# Substitutions in a minibinder against an alphaproteobacterial antitoxin

The target, an antitoxin from Alphaproteobacteria (possibly one domain of it): MDVITYTDARASLKDVMDRVIHDSVDVVVTRKKREAVVMMSLDEYNAIQETLHLQRSPENARRLQSSIAQLDAGKGTEREVDL

The starting binder, 94 residues long: MSREEVKRIFRRLLRELRKIRKRGGKASKESFEAWAAEAEAVLVFIKNSSDPKADLEFLVRQIVAKLKAGKKTGRLSPIRLELAILILELIVGD

Backbone model:
């Protein structure tokens, strides 16, 4: 986890945001009195929200397991049948 | 590739990511590269299936993306590591 101070973040905000977005990292920005925020890309935030949405429903969990079971729908294609 | 092989790969990945949790998300770049290659093979298999499920493909793409990011740095951030573990637990179903 990259940790920088508010002062450093303010001085180089564009570079910090570029690093968060392009290097796939999260940055903790600290202030006095142990206050902190995390900066993450919007794409990562959305991925978290969608994953939690899928995880919240037992029906989604069952559907995902069913999807894995259906990966073998073309059962004859895994092996040579005719030589 | 079969569904059992997909589950076996993801169980192994889950075990490996749980191990590195104890090391702050650190592993060799070669390990991340090898893990990313396995996840990518699964992704290709899913995309080539006759009836791919969008939710499964989305989740596997997230795994691939995170492992590729780990290849760059030798580390997964805590948020990315925990999300990858959550996704793998959801897929494996154990």
């Amino acid at each position: 986890m990259d940790v920088i101070t508010y002062t450093d973040a303010r001085a180089s905000l564009k570079d910090v945001m570029d690093r968060v977005i392009h290097d796939s990292v999260d940055v903790v920005v600290t202030r006095k009195k142990r206050e902190a925020v995390v900066m993450m890309s919007l794409d990562e935030y959305n991925a978290i929200q969608e994953t939690l949405h899928l995880q919240r429903s037992p029906e989604n969990a069952r559907r995902l397991q069913s999807s894995i079971a259906q990966l073998d729908a073309g059962k004859g294609t895994e092996r040579e049948v005719d030589l | 590739m079969s569904r059992e092989e997909v589950k076996r790969i993801f169980r192994r990945l889950l075990r490996e990511l749980r191990k590195i949790r104890k090391r702050g998300g650190k592993a060799s770049k070669e390990s991340f590269e090898a893990w990313a290659a396995e996840a990518e093979a699964v992704l290709v298999f899913i995309k080539n299936s006759s009836d791919p499920k969008a939710d499964l493909e989305f989740l596997v793409r997230q795994i691939v993306a995170k492992l590729k990011a780990g290849k760059k740095t030798g580390r997964l951030s805590p948020i990315r590591l925990e999300l990858a573990i959550l996704i793998l637990e959801l897929i494996v179903g154990d």

The site lay mostly along the target's helices. There, hydrophobic target residues L54, L64, I68 and L71 met the binder's F45, L56, L59 and L90, while the target's A47, I48 and T51 faced the binder's third and fourth helices. Acidic target residues D26, E44, E50 and D72 flanked this surface.

All structures and binding outcomes here were computed, and none was measured. Each round modified the parent, the best design so far, which was replaced only when a variant was predicted to bind better.

## Round 1: E4Q/R75M

All told, the E4Q/R75M variant was predicted to bind the target no differently. The binder's E4 and R75 had only grazed target D72 and M1, respectively, and neither replacement made a lasting contact. There was apparently little to lose.

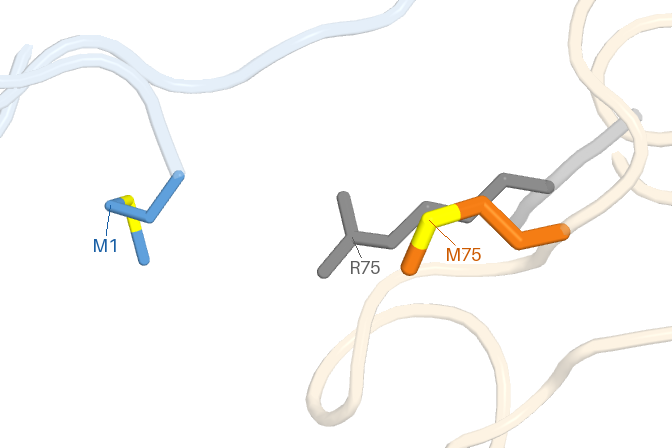
R75M near target M1, with the old side chain gray, the new one orange and target residues blue. Each close-up shows one of several predicted models, with close polar atoms joined by dashes; the text goes by what most predictions agree on, which may be fewer bonds.

## Round 2: S50P/L59H

S50P/L59H appeared severely detrimental to predicted binding, and no reliable complex emerged. Binder L59, on helix 3, had rested against target L54 and L64, a greasy setting ill suited to polar histidine. Loop residue S50 had no regular partner, although proline could have distorted the backbone there.

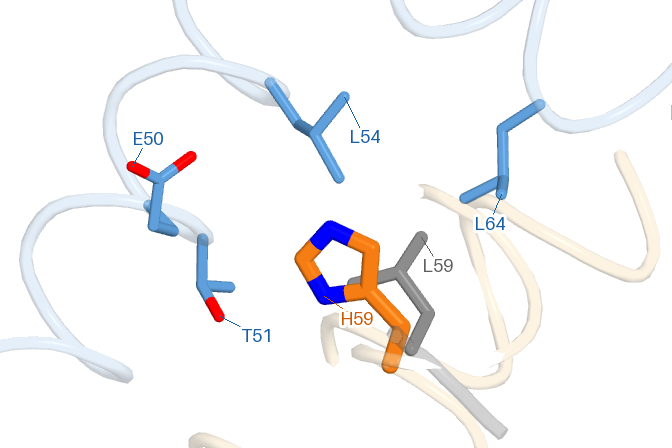
L59H among target E50, T51, L54 and L64.

## Round 3: S2N/L56E/L86V

Against the parent, S2N/L56E/L86V was strongly negative for computed binding, leaving the binder's placement uncertain. Binder L56 had nestled among target L64, S67, I68 and L71, where burying a carboxylate would be costly. That seemed the likeliest cause, though binder L86 had also touched target Q55, and S2 had brushed target D72.

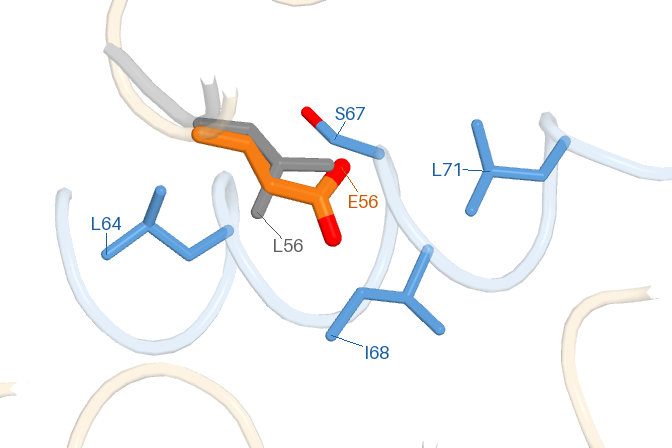
L56E, overlaid on the parent's pose, with target L64, S67, I68 and L71.

## Round 4: F45H/L86A

The F45H/L86A variant was predicted to bind more weakly. Binder F45, on helix 2, had covered target L71, which histidine scarcely reached, and alanine at 86 withdrew from target Q55. Binder D55 and L59 also lost hold of target L54. New contacts, including a salt bridge from binder K72 to target D23, apparently did not repay the lost packing.

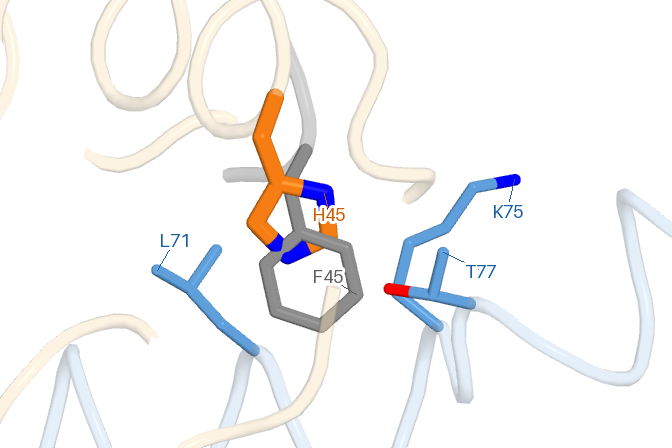
F45H beside target L71, K75 and T77.

## Round 5: F45Y/S49P/K53Y

F45Y/S49P/K53Y appeared inconsequential for modelled binding. Binder Y45 kept an aromatic ring against target L71 and added a hydrogen bond to its backbone. In the following loop, Y53 lay against target S67 and L71 and bonded to the backbone of Q70, while P49 made no lasting contact. Binder I91 slipped off target I68, perhaps offsetting these additions.

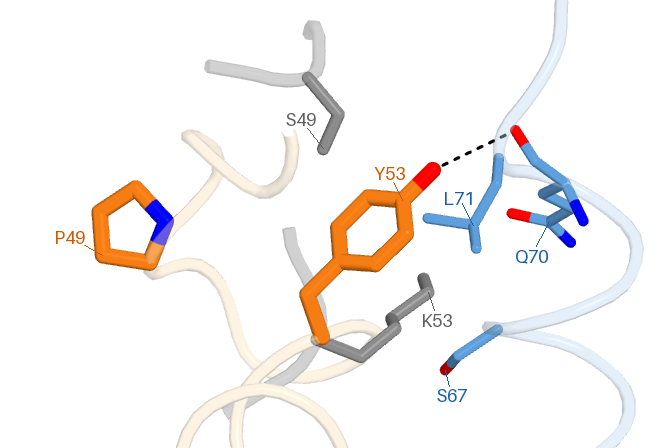
K53Y and S49P near target S67, Q70 and L71.

## Round 6: S2N/D55Y/L56N

The computed outcome for S2N/D55Y/L56N was sharply negative, with no dependable binding arrangement. As in round 3, a polar side chain replaced binder L56 in a hydrophobic patch, suggesting that even a neutral one fitted badly. However, S2N was present both times, and D55Y also removed a salt bridge to target R63.

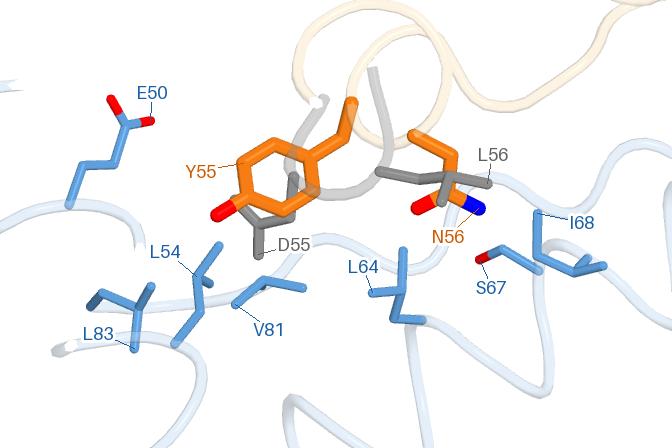
D55Y and L56N near target E50, L54, L64, S67 and I68.

## Round 7: R80H/I87H

Overall, R80H/I87H was predicted to bind far more weakly, and the model could not settle on a complex. Binder R80, on helix 4, had formed salt bridges with target D26 and E44 and a hydrogen bond to the backbone of S24. Histidine, shorter and mostly neutral, could hardly do the same. The second histidine may also have crowded target T51, which binder I87 had touched.

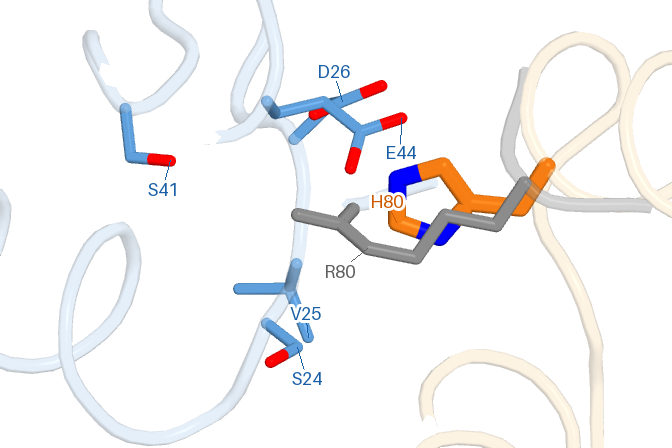
R80H facing target S24, V25, D26, S41 and E44.

## Round 8: Q62K/P78F/I79N

Q62K/P78F/I79N appeared highly detrimental in the model, which found no convincing way to dock it. Binder Q62 had leaned on target A47, I79 had skimmed target D26, M40 and I48, and P78 had no regular partner. Such modest contacts did not explain so large a loss; disturbing the start of helix 4 was one possibility.

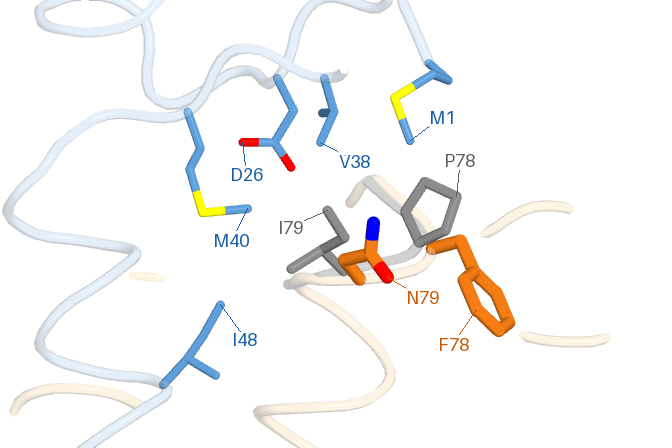
I79N and P78F, overlaid on the parent's pose, with target M1, D26, V38, M40 and I48.

## Round 9: R3G/K7A/D51V

Computed binding was flat for R3G/K7A/D51V. On the binder's first helix, G3 gave up arginine's packing and its salt bridge to target D72, retaining a backbone hydrogen bond. A7 lost lysine's hydrogen bond to target Q65, and V51 remained peripheral. The long basic side chains on this helix therefore seemed dispensable.

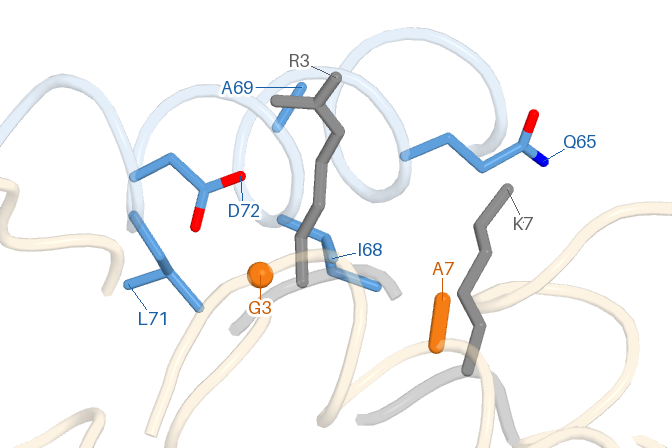
R3G and K7A opposite target Q65, I68, A69, L71 and D72.

## Round 10: S77G/I79L

The S77G/I79L variant was expected to bind about as well as the parent. Binder L79 sat more firmly against target I48, while G77 lost serine's glancing contact with target D26. The salt bridge between binder D55 and target R63 also disappeared, without evident net cost.

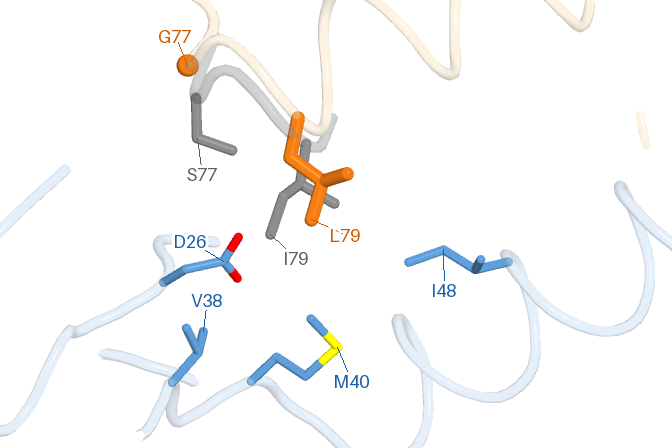
I79L and S77G near target D26, V38, M40 and I48.

## Round 11: F45M/R80W

F45M/R80W appeared detrimental to predicted binding. Binder M45 failed to keep phenylalanine's contact with target L71. W80 still lay against target S24 and E44, but lost arginine's salt bridges and hydrogen bond, suggesting that bulk could not replace charge. Either substitution could have caused the decline.

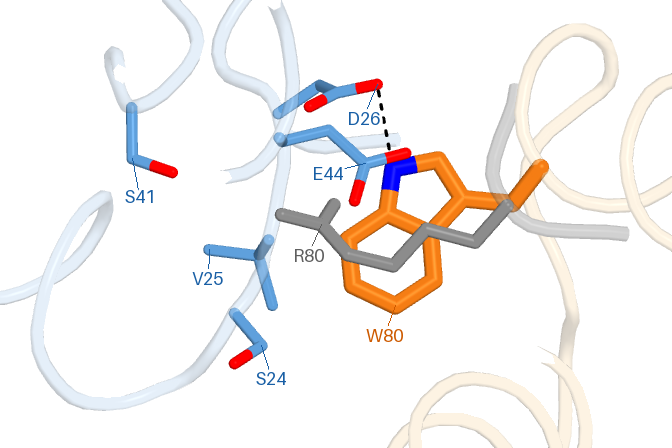
R80W facing target S24, V25, D26, S41 and E44.

## Round 12: R80K/I91V

Relative to the parent, R80K/I91V left computed binding level. Binder K80 preserved the salt bridge to target D26 and the bond to the S24 backbone, though not the bridge to E44. Unlike histidine and tryptophan, lysine retained a full positive charge, plausibly what this acidic patch required. Binder V91 touched target L64 instead of I68 and kept its backbone hydrogen bond to Q65.

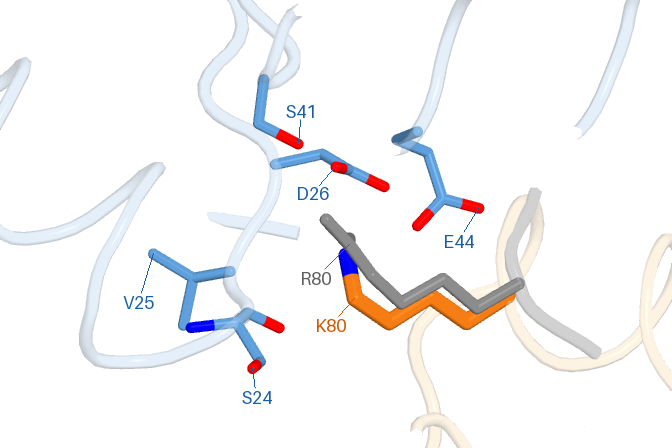
R80K facing target S24, V25, D26, S41 and E44.

## Round 13: K72N/P78L/L90I

On balance, K72N/P78L/L90I was predicted to bind more weakly. Binder L90 had reached target L54, Q55 and L64; isoleucine, which branches nearer the backbone, lost both leucines. Binder N72 also dropped lysine's hydrogen bond to the backbone of target H22, while position 78 stayed out of contact. Either loss might have mattered.

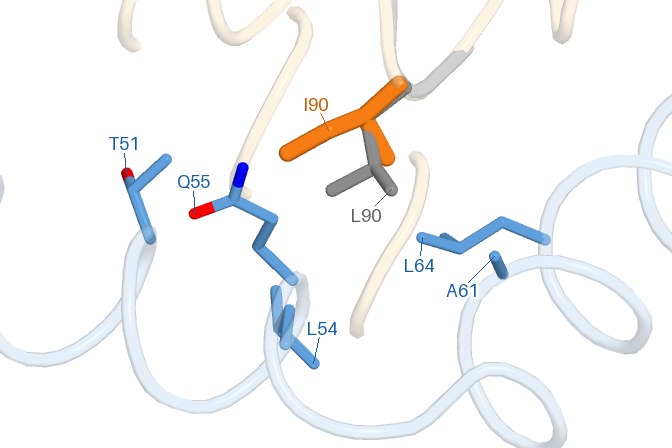
L90I among target T51, L54, Q55, A61 and L64.

## Round 14: D55K/L83H

D55K/L83H appeared beneficial to predicted binding and became the parent. Binder D55 had sat close to the like-charged target E50, and lysine turned that repulsion into a salt bridge. On helix 4, H83 kept leucine's contacts with target I48 and T51, reached A47, and hydrogen-bonded to T51. Both changes suited their surroundings, so neither could take sole credit. The gain came despite binder I87 and I91 losing contacts.

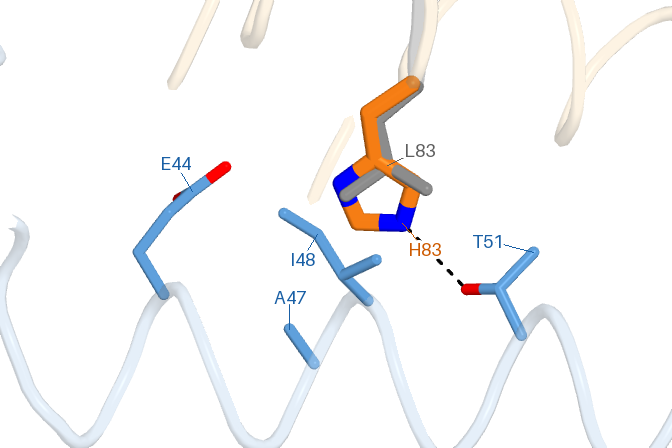
L83H beside target E44, A47, I48 and T51.

## Round 15: S2Y/I87N

Against this parent, the computed outcome for S2Y/I87N was flat. Binder Y2 lay against target D72, and N87 hydrogen-bonded to target T51, both previously faint contacts. Polar bonds must pay for displacing water, which may explain why the additions brought no clear gain.

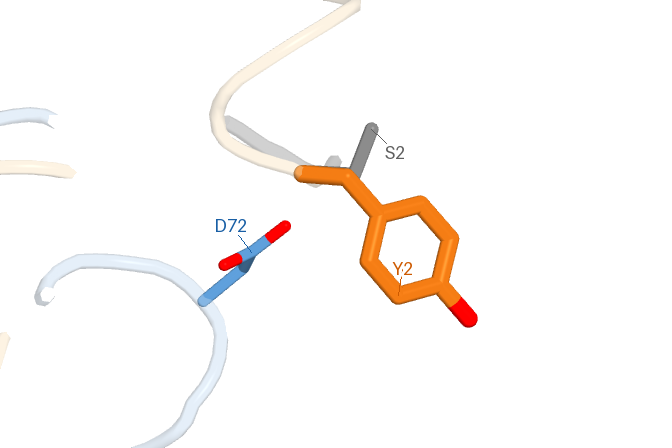
S2Y next to target D72.

## Round 16: R3S/K55P/A65K

Taken together, R3S/K55P/A65K was predicted to bind more strongly, and it became the parent. Binder S3 exchanged arginine's salt bridge with target D72 for a hydrogen bond and still touched target I68. P55 kept contact with target L54 but surrendered the bridge to E50, while K65 came just within reach of target S24 and D43. Binder K7 and I91 regained hydrogen bonds to target Q65. Proline might have steadied the loop before helix 3, but the contacts did not single out a cause.

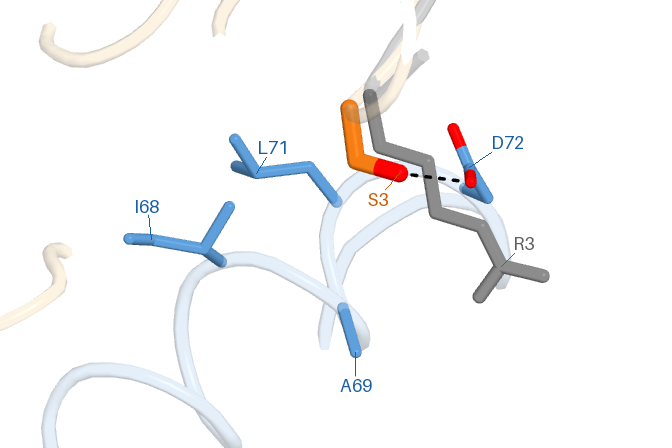
R3S near target I68, A69, L71 and D72.

## Round 17: P55K/I63T/I91L

P55K/I63T/I91L appeared to make no difference to modelled binding. Binder K55 touched target L54, as proline had, without recovering the salt bridge to E50. Binder L91 added contact with target L64, and position 63 stayed off the interface. This argued against proline being essential at 55.

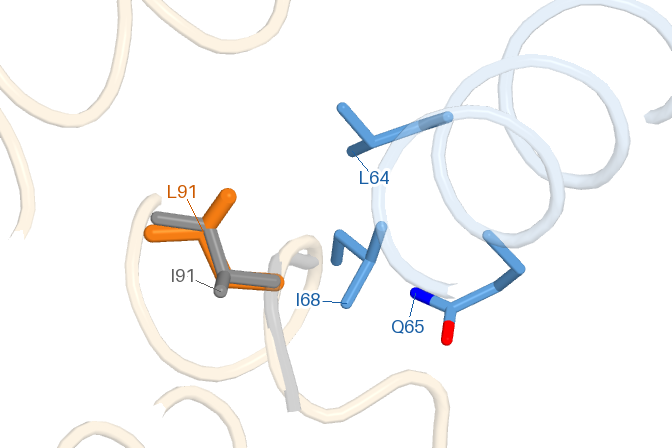
I91L beside target L64, Q65 and I68.

## Round 18: L56A/I79M/I91T

Compared with the parent, L56A/I79M/I91T was negative for computed binding. Binder A56 was too short to fill leucine's place against target L64 and I68, and binder S3 and K7 lost contacts nearby. M79 gained contact with target I48, while T91 traded its backbone bond to target Q65 for contact with I68. With rounds 3 and 6, this suggested that position 56 needed both size and hydrophobicity.

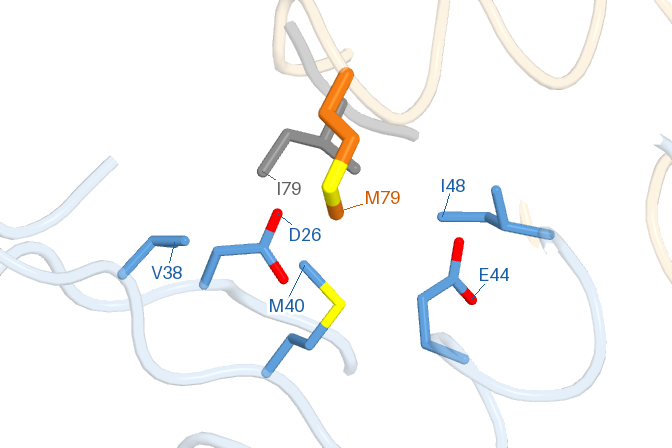
I79M near target D26, V38, M40, E44 and I48.

## The resulting design

The best design overall came from round 16 and differed from the start by R3S/D55P/A65K/L83H. It was predicted to bind far better than the starting binder, with a confidently modelled interface.

Its sequence: MSSEEVKRIFRRLLRELRKIRKRGGKASKESFEAWAAEAEAVLVFIKNSSDPKAPLEFLVRQIVKKLKAGKKTGRLSPIRLEHAILILELIVGD

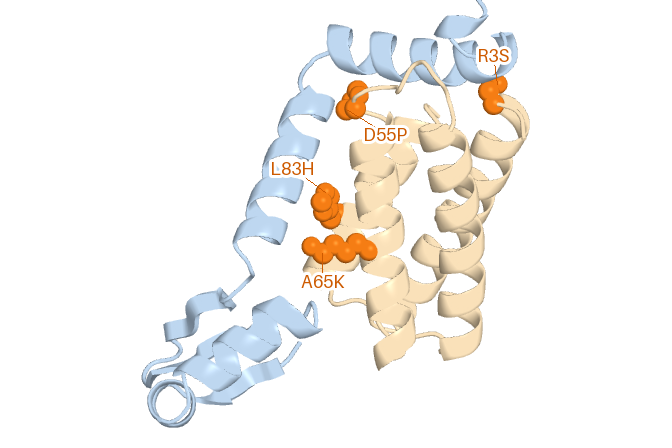
The final complex, with the target pale blue, the binder pale orange and side chains that differ from the start as orange spheres.

## What this target wants from a binder

Because substitutions always came in groups, each positional preference is an inference. The predictions favored a hydrophobic center: leucines at binder positions 56 and 59 against target L54, L64 and I68, leucine at 86 and 90 by target Q55, and phenylalanine or tyrosine at 45 against target L71.

Around that center, they favored arginine or lysine at binder position 80, facing target D26 and E44, and histidine at 83, where it could both pack and hydrogen-bond with target T51. Proline or lysine at binder position 55 accompanied better predicted binding than aspartate, perhaps because neither repelled target E50. Serine served at binder position 3, while 4, 7, 75 and 91 tolerated change.

The predictions argued against polar residues at binder positions 56 and 59, shortening 56 or 86, putting histidine or methionine at 45, and removing the positive charge at 80. Extra contacts at the rim did not by themselves ensure better computed binding.